Design review of a minibinder against a DUF5808 domain-containing protein

The target is a DUF5808 domain-containing protein from the Terrabacteria group.

Target sequence: MNRQLQRNLVLVAAGAAVTAALAKELHKPSKARTWTGRIFGLPYDFRRPTPEKIAREFWDPDSDAFFTPHTFGVGYGVNLARVTRELRRSR

Starting binder sequence: SKLIEKFADFAKRLAKKAVKLYAKKQKEGDDDTIFLILVEFDKLRNKFAKKMMEAVMNGEEDDDAVEAELDALEAELDALVEKLEAQ

A model of the two together, with the target as the first chain:
């Protein structure tokens, strides 16, 4: 598969996931909107994150998880503390 | 190893810069810049994680070329912070 085409398909899919999650929330009665949930098997959260949640998404030394739900948006981010711990172990 | 320690230092600095800049722009009520912080720092995190894993998988942990790539990533981080602070 052409690498440019693969990258474009990933970008379209990511945009579609965001759009679908927003539409899912907007189709709910306003009282039922939590702005969090799952779409296409991926977590989403559109609430305003705290600085602490951002810090934990990027660097959570107390977690064994390699991937953490994004504090804002759809999908997962990489926990760099866990990756670093794995690299130290693999030496 | 020296390189893995540099990776850890960069990762912590990346997280610290993202949090500091986010908190500043949140206090200012600059929602557009807050969104850019979330997007751009995530991109840089993923780029760094990929290069880190490639270096380990290829056994290049003490390679001068890998250290140069880390220096370039540090420059990218500094440039990103400067750009977003100017917003």
């Amino acid at each position: 598969m052409n690498r440019q085409l693969q990258r474009n398909l990933v970008l379209v899919a990511a945009g579609a996931a965001v759009t679908a999650a927003l539409a899912k929330e907007l189709h709910k009665p306003s009282k039922a909107r939590t702005w969090t949930g799952r779409i296409f098997g991926l977590p989403y959260d559109f609430r305003r994150p705290t600085p602490e949640k951002i810090a934990r998404e990027f660097w959570d030394p107390d977690s064994d998880a390699f991937f953490t739900p994004h504090t804002f948006g759809v999908g997962y981010g990489v926990n760099l503390a866990r990756v670093t711990r794995e690299l130290r172990r693999s030496r | 190893s020296k390189l893995i320690e540099k990776f850890a230092d960069f990762a912590k600095r990346l997280a610290k810069k993202a949090v500091k800049l986010y908190a500043k722009k949140q206090k200012e009520g600059d929602d557009d810049t807050i969104f850019l912080i979330l997007v751009e720092f995530d991109k840089l995190r993923n780029k760094f994680a990929k290069k880190m894993m490639e270096a380990v998988m290829n056994g290049e942990e003490d390679d001068d070329a890998v250290e140069a790539e880390l220096d370039a990533l540090e420059a990218e981080l500094d440039a990103l912070v400067e750009k977003l602070e100017a917003q």

All structures and effects described here come from a structural model, so they are plausible predictions that no experiment has checked.

Round 1 makes the replacement p.Ala15Glu in the binder's first helix, which is computed to be favorable. Ala15 reaches only the target's Phe58, whereas Glu15 also lies against Ala55 and Trp59. No salt bridge appears, so the benefit probably comes from the longer side chain covering more of this nonpolar patch. The variant becomes the reference, the best design so far and the basis for further replacements.

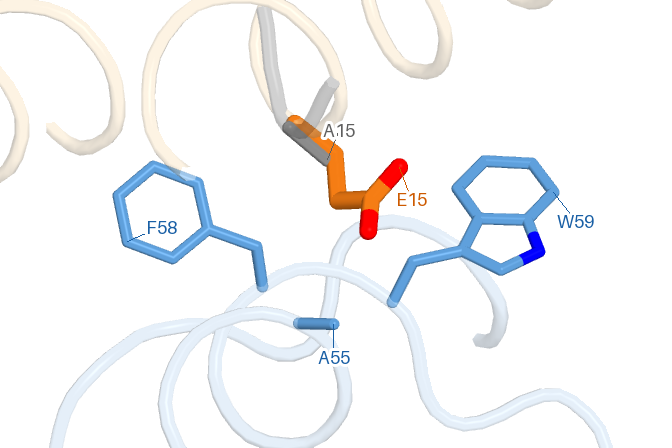
Binder replacement p.Ala15Glu beside target Ala55, Phe58 and Trp59, with the old side chain gray, the new one orange and target residues blue. The close-ups each come from a single predicted structure, whose polar contacts are dashed; the text goes by what most predictions agree on, which may be fewer bonds.

Round 2 combines p.Tyr22Ile in the first helix with p.Leu38Phe in the second, and is predicted to be severely damaging. Tyr22 hydrogen-bonds to the backbone of target Pro49 and touches Pro49, Pro51 and Ile54, while Ile22 retains only Ile54. Phe38 adds target Thr71 to the leucine's contacts, but the binder loses its salt bridge to Arg48 and hydrogen bond to His70. The ring may fit poorly here, though either replacement could be responsible. Neither is kept.

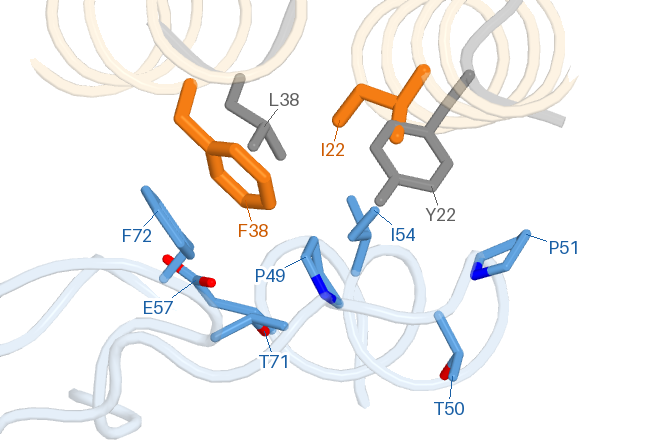
Binder p.Tyr22Ile and p.Leu38Phe among target Pro49, Pro51, Ile54, Thr71 and Phe72.

In round 3, p.Leu38Phe is paired with p.Asp42His, and the result is computed to be strongly unfavorable. The model cannot place this binder reliably, so its contacts are unknown. In the reference, Asp42 hydrogen-bonds to target His70 but sits near the like-charged Glu57. Histidine would remove that repulsion, yet two new rings a helical turn apart may crowd the interface. The reference stands.

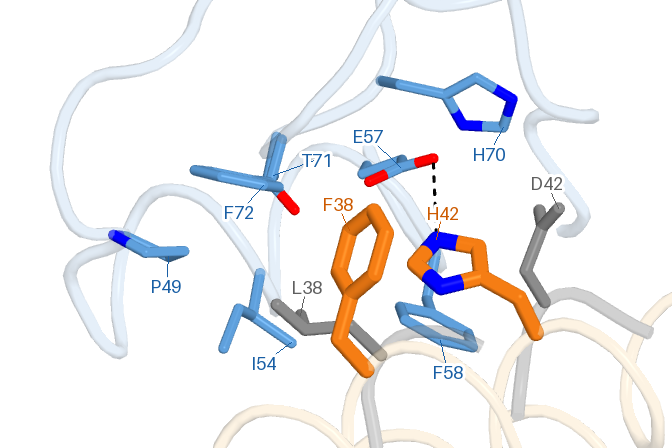
Binder p.Leu38Phe and p.Asp42His near target Ile54, Glu57, His70 and Phe72.

The first-helix pair in round 4, p.Val19Lys and p.Tyr22Ala, is predicted to be advantageous. Lys19 keeps the valine's contacts with target Pro51 and Ala55 but leaves Ile54. Ala22 touches only Pro51 and gives up the tyrosine's hydrogen bond. Meanwhile, binder Gln26 reaches Pro51, and Ile34 and Phe35 reach Pro49, suggesting that a small residue at 22 lets both helices settle around the prolines. Both replacements are carried forward and share the credit.

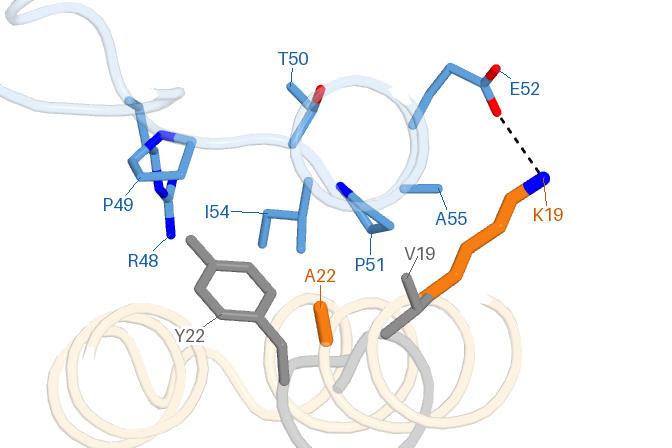
Binder p.Val19Lys and p.Tyr22Ala facing target Pro49, Pro51, Ile54 and Ala55.

Round 5 introduces p.Glu5Ala and p.Phe35Ile, which together are computed to be highly unfavorable. In the current reference, binder Glu5 forms a salt bridge with target Arg88, which alanine cannot make. Ile35, in the second helix, still meets target Pro49 and Phe72, but probably covers these rings less well than a flat aromatic side chain. Either change could account for the decline, and both are dropped.

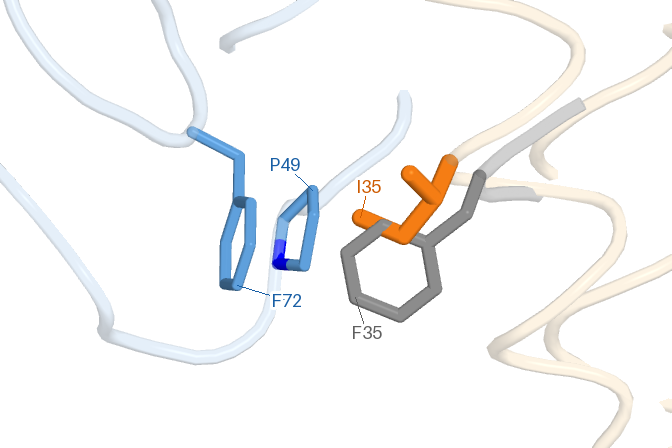
Binder p.Phe35Ile next to target Pro49 and Phe72.

For round 6, the second helix receives p.Phe41Leu and p.Met52Tyr. The predicted damage is large, and no dependable binding arrangement emerges. In the reference, Phe41 rests against target Phe58, and Met52 against Val83 and Leu87. Losing an aromatic pairing and forcing a rigid ring into the place of a flexible chain are both plausible causes. The reference is unchanged.

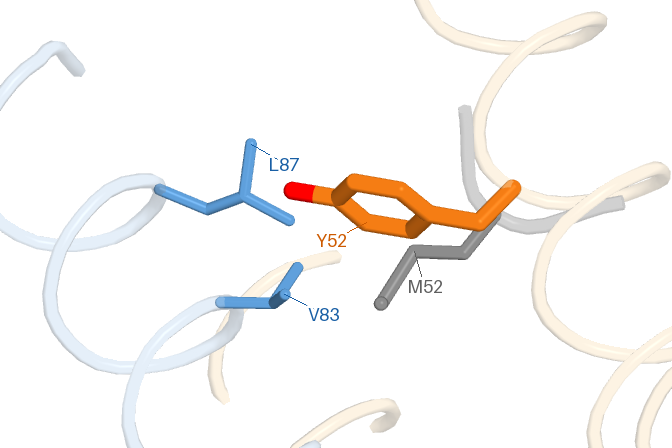
Binder p.Met52Tyr, overlaid on the reference pose, with target Val83 and Leu87.

Round 7 tests p.Ile4Val in the first helix with p.Glu60Pro in the loop after the second, and the outcome is computed to be favorable. Val4 keeps the contacts with target Leu87 and Arg91 and adds Arg88. Glu60 has no persistent partner, whereas Pro60 lies against Arg91 and may also stiffen the loop. Binder Ala49 and Met53 gain contacts with target Val78 and Val83, as Met52 trades Leu87 for Thr84. The pair enters the reference.

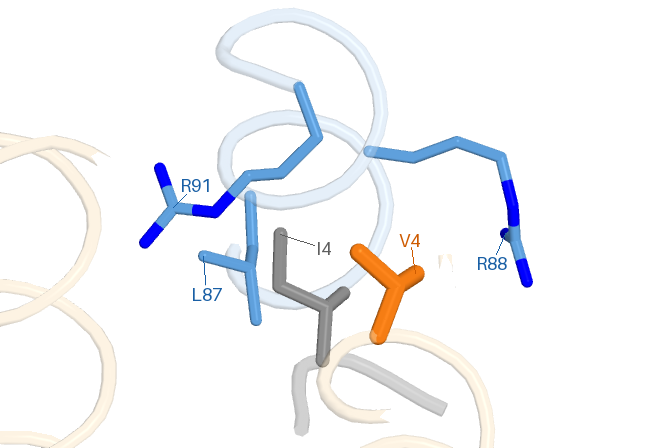
Binder p.Ile4Val beside target Leu87, Arg88 and Arg91.

The single replacement of round 8, p.Ala18Leu, is predicted to be tolerated, with no clear gain. The leucine extends from the first helix to target Ile54 while keeping Phe58. However, binder Glu15 loses Phe58, and Ile34 and Leu38 lose Pro49. The added bulk seems to redistribute contact more than improve it, and Ala18 stays.

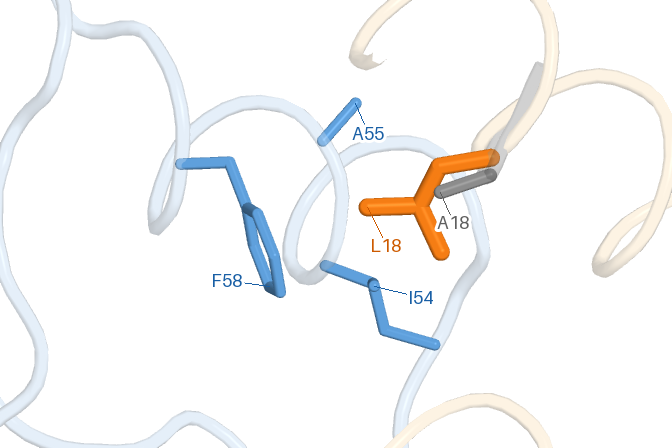
Binder p.Ala18Leu near target Ile54, Ala55 and Phe58.

Round 9 brings p.Phe7Leu in the first helix and p.Val56Ile in the second, a combination predicted to be advantageous. Both positions keep their target partners: Leu87 for position 7, and Glu86 and Leu87 for position 56. Elsewhere, binder Leu14 takes over from Ala18 against target Phe58. The contacts do not explain the gain, although these aliphatic shapes may fit more snugly around Leu87. This variant is the new reference.

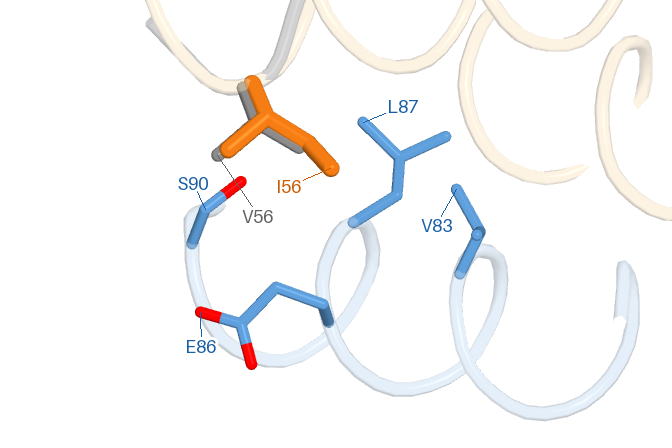
Binder p.Val56Ile alongside target Val83, Glu86, Leu87 and Ser90.

In round 10, p.Lys12Leu is computed to be essentially neutral. Either side chain lies against target Trp59 from the first helix. The tryptophan apparently needs only a stretch of hydrocarbon beside it, which the lysine's stem already supplies. Lys12 is retained.

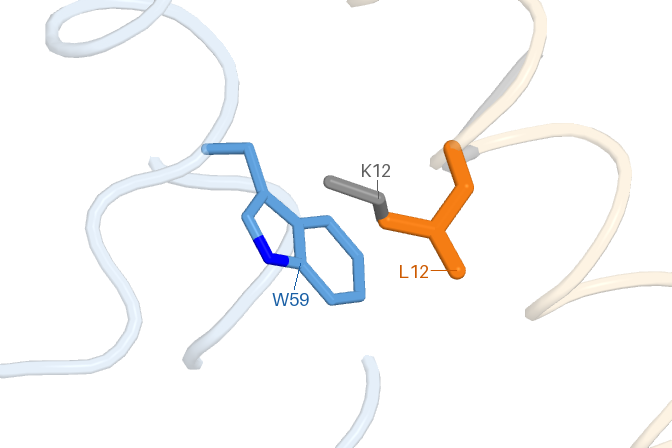
Binder p.Lys12Leu against target Trp59.

Round 11 makes p.Asp31Asn in the second helix, and the model predicts that it is tolerated. The salt bridge from Asp31 to target Arg48 disappears, and the asparagine finds no lasting partner. Since the outcome scarcely moves, this charge pair probably contributes little, perhaps because water competes for it. The reference keeps Asp31.

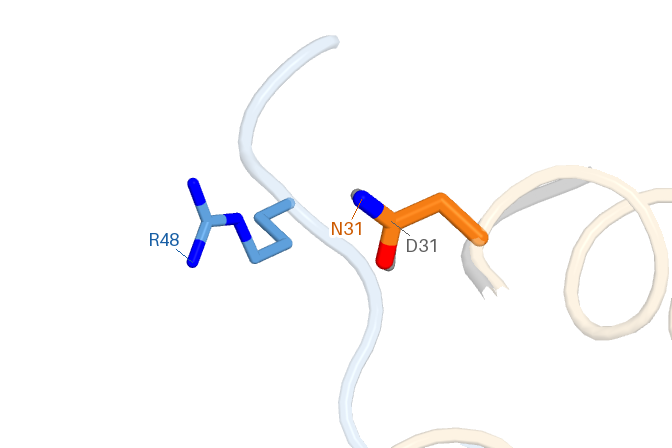
Binder p.Asp31Asn near target Arg48.

Round 12 places p.Glu5Ile and p.Leu14Asp in the first helix, and is predicted to be very damaging. The model finds no trustworthy placement for the binder. Isoleucine cannot preserve Glu5's salt bridge to target Arg88, and aspartate puts a charge where Leu14 meets target Phe58. Burying that charge would be costly, but the two effects cannot be separated. Both replacements are discarded.

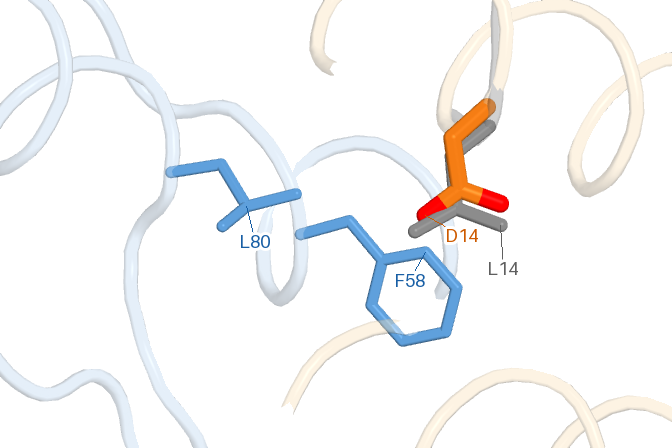
Binder p.Leu14Asp with target Phe58 and Leu80.

The replacements in round 13 are p.Glu5Asp and p.Lys12Arg, and their computed effect is negligible. Asp5 still forms the salt bridge with target Arg88, and Arg12 still lies along target Trp59. Set beside rounds 5 and 12, this suggests that an acid at binder position 5 matters more than its exact length. The reference remains as it is.

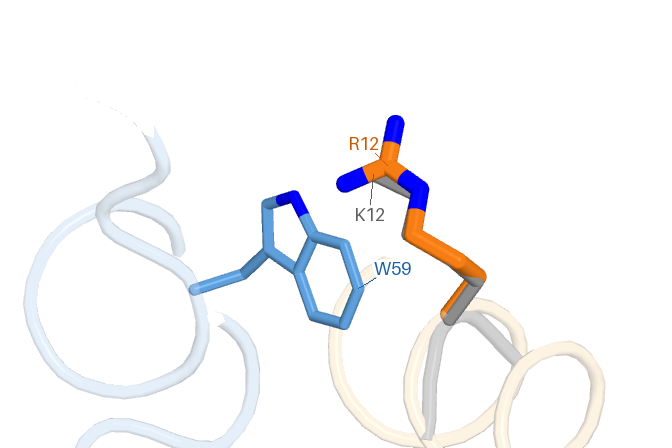
Binder p.Lys12Arg beside target Trp59.

Round 14 repeats p.Lys12Leu, now with p.Phe35Ser. This pair is computed to be strongly unfavorable and leaves the binder's position unresolved. Because p.Lys12Leu alone is neutral on the same reference, the serine is the likely cause. Small and polar, it cannot cover target Pro49 and Phe72 as Phe35 does, a reading that also fits round 5. The variant is set aside.

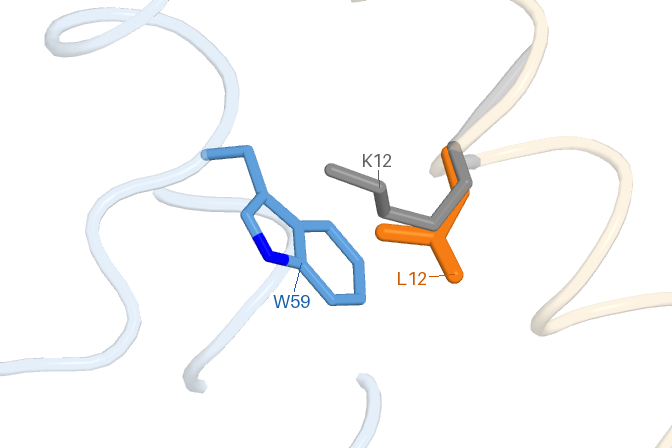
Binder p.Lys12Leu, superposed on the reference pose, with target Trp59.

Two second-helix residues shrink in round 15, through p.Phe41Val and p.Ile56Val, with an outcome predicted to be damaging. Val41 still touches target Phe58, and Val56 keeps Glu86 and Leu87 while adding Ser90. With those partners preserved, the contacts offer no clear explanation. Smaller side chains may fill the space less well, and valine also has a modest helix propensity. Phe41 and Ile56 stay.

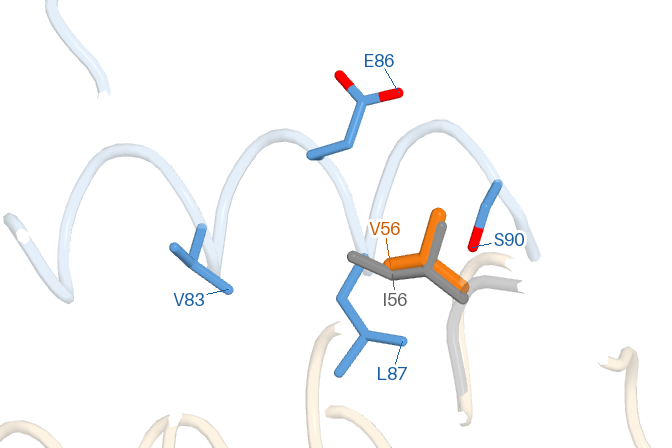
Binder p.Ile56Val near target Val83, Glu86, Leu87 and Ser90.

Round 16 joins p.Lys19Tyr with p.Met52His and is computed to be unfavorable. Tyr19 adds target Glu52 to the lysine's partners, Pro51 and Ala55. Binder Met52 lies against target Val83 and Thr84, while His52 touches Val83 and Leu87 and hydrogen-bonds to Thr84. That bond may not repay the cost of setting a polar ring on a largely nonpolar surface, though the tyrosine could also contribute. Neither is adopted.

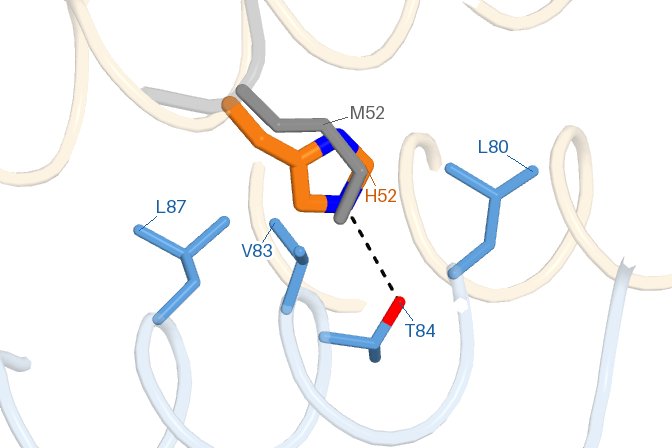
Binder p.Met52His among target Leu80, Val83, Thr84 and Leu87.

In round 17, p.Leu38Tyr and the loop replacement p.Gly59Ile are together predicted to be tolerated, without improvement. Tyr38 leaves target Pro49 but reaches Phe58 and Phe72, and hydrogen-bonds to Glu57, His70 and the backbone of Thr71. Ile59 loses the glycine's backbone hydrogen bond to target Arg91, and binder Arg45 loses its bond to the Glu57 backbone. Gains and losses may cancel. Position 38 can evidently hold a ring, perhaps when a hydroxyl satisfies the nearby polar groups. The reference is kept.

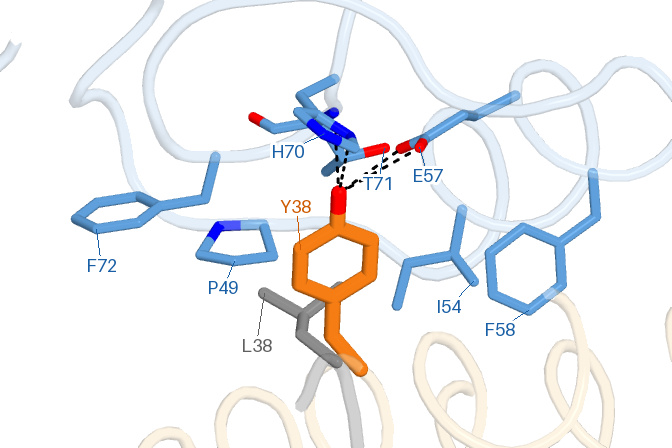
Binder p.Leu38Tyr surrounded by target Ile54, Glu57, Phe58, His70, Thr71 and Phe72.

Round 18 couples p.Met52Phe with p.Asp63Gln in the third helix, and the computed outcome is sharply unfavorable. Phe52 keeps target Val83 but exchanges Thr84 for Leu87. Gln63 loses the aspartate's salt bridge to target Arg91, and the backbone hydrogen bonds from binder Ala55 and Gly59 to that residue vanish too. A looser hold on Arg91 and a poorly fitting ring at 52 could both contribute. The pair is not taken up.

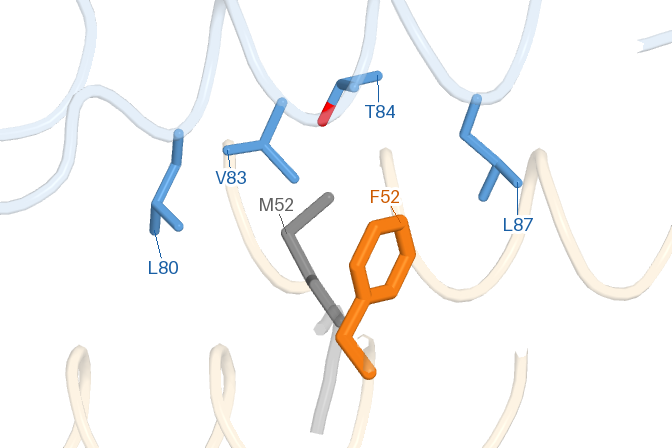
Binder p.Met52Phe facing target Leu80, Val83, Thr84 and Leu87.

Round 19 applies p.Leu7Val and p.Leu38Ser, and is predicted to be heavily damaging. Val7 still meets target Leu87, but Ser38 retains only Ile54, losing Pro49 and Thr71. The binder's Glu5 also parts from target Arg88, and its Leu14 from Phe58. Serine probably leaves a gap at 38, although the valine may share the blame. Neither is carried forward.

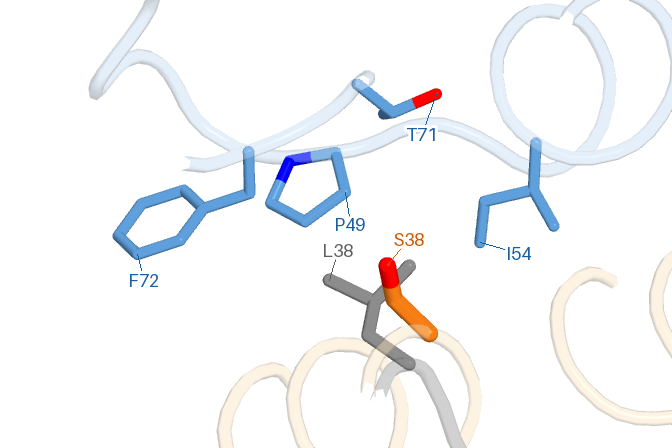
Binder p.Leu38Ser near target Pro49, Ile54, Thr71 and Phe72.

The best design overall is the reference from round 9, which carries p.Ile4Val, p.Phe7Leu, p.Ala15Glu, p.Val19Lys, p.Tyr22Ala, p.Val56Ile and p.Glu60Pro. It is computed to be far more favorable than the starting binder, and its interface is modelled with confidence.

Final binder sequence: SKLVEKLADFAKRLEKKAKKLAAKKQKEGDDDTIFLILVEFDKLRNKFAKKMMEAIMNGPEDDDAVEAELDALEAELDALVEKLEAQ

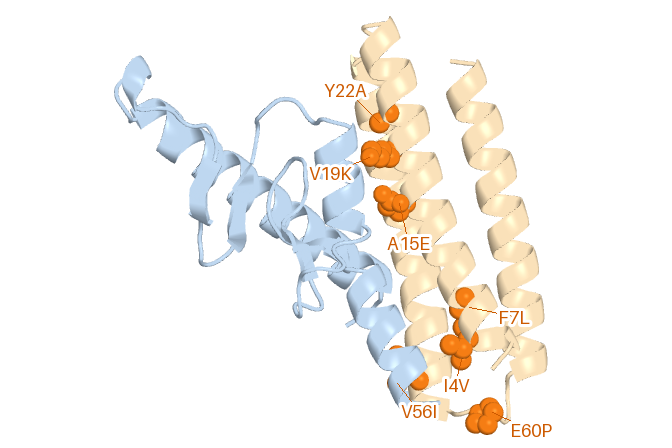
The final complex, with the target pale blue, the binder pale orange and side chains that differ from the start shown as orange spheres.

The predictions favor a binder that covers three largely nonpolar areas of this target. Around target Pro49, Pro51, Ile54 and Phe72, they favor phenylalanine at binder position 35, leucine or possibly tyrosine at 38, and a small Ala22 together with Lys19. Around target Phe58 and Trp59, they favor Leu14, Phe41 and the reach of Glu15, while position 12 accepts lysine, arginine or leucine. Along the target helix from Leu80 to Leu87, the preferred binder residues are aliphatic: Val4, Leu7, a flexible Met52 and Ile56.

Among polar contacts, the predictions favor an acid at binder position 5 for target Arg88, and Asp63 with Pro60 beside target Arg91. Binder Arg45 pairs with target Glu57 and hydrogen-bonds to the target backbone, but is never varied. The salt bridge to target Arg48 appears dispensable. The changes to avoid are rings at binder position 52, smaller side chains at 35 and 41, serine or phenylalanine at 38, a charge at 14, and loss of the acid at 5. Most of these preferences rest on paired replacements, so they are firmer for the combinations tried than for any residue alone.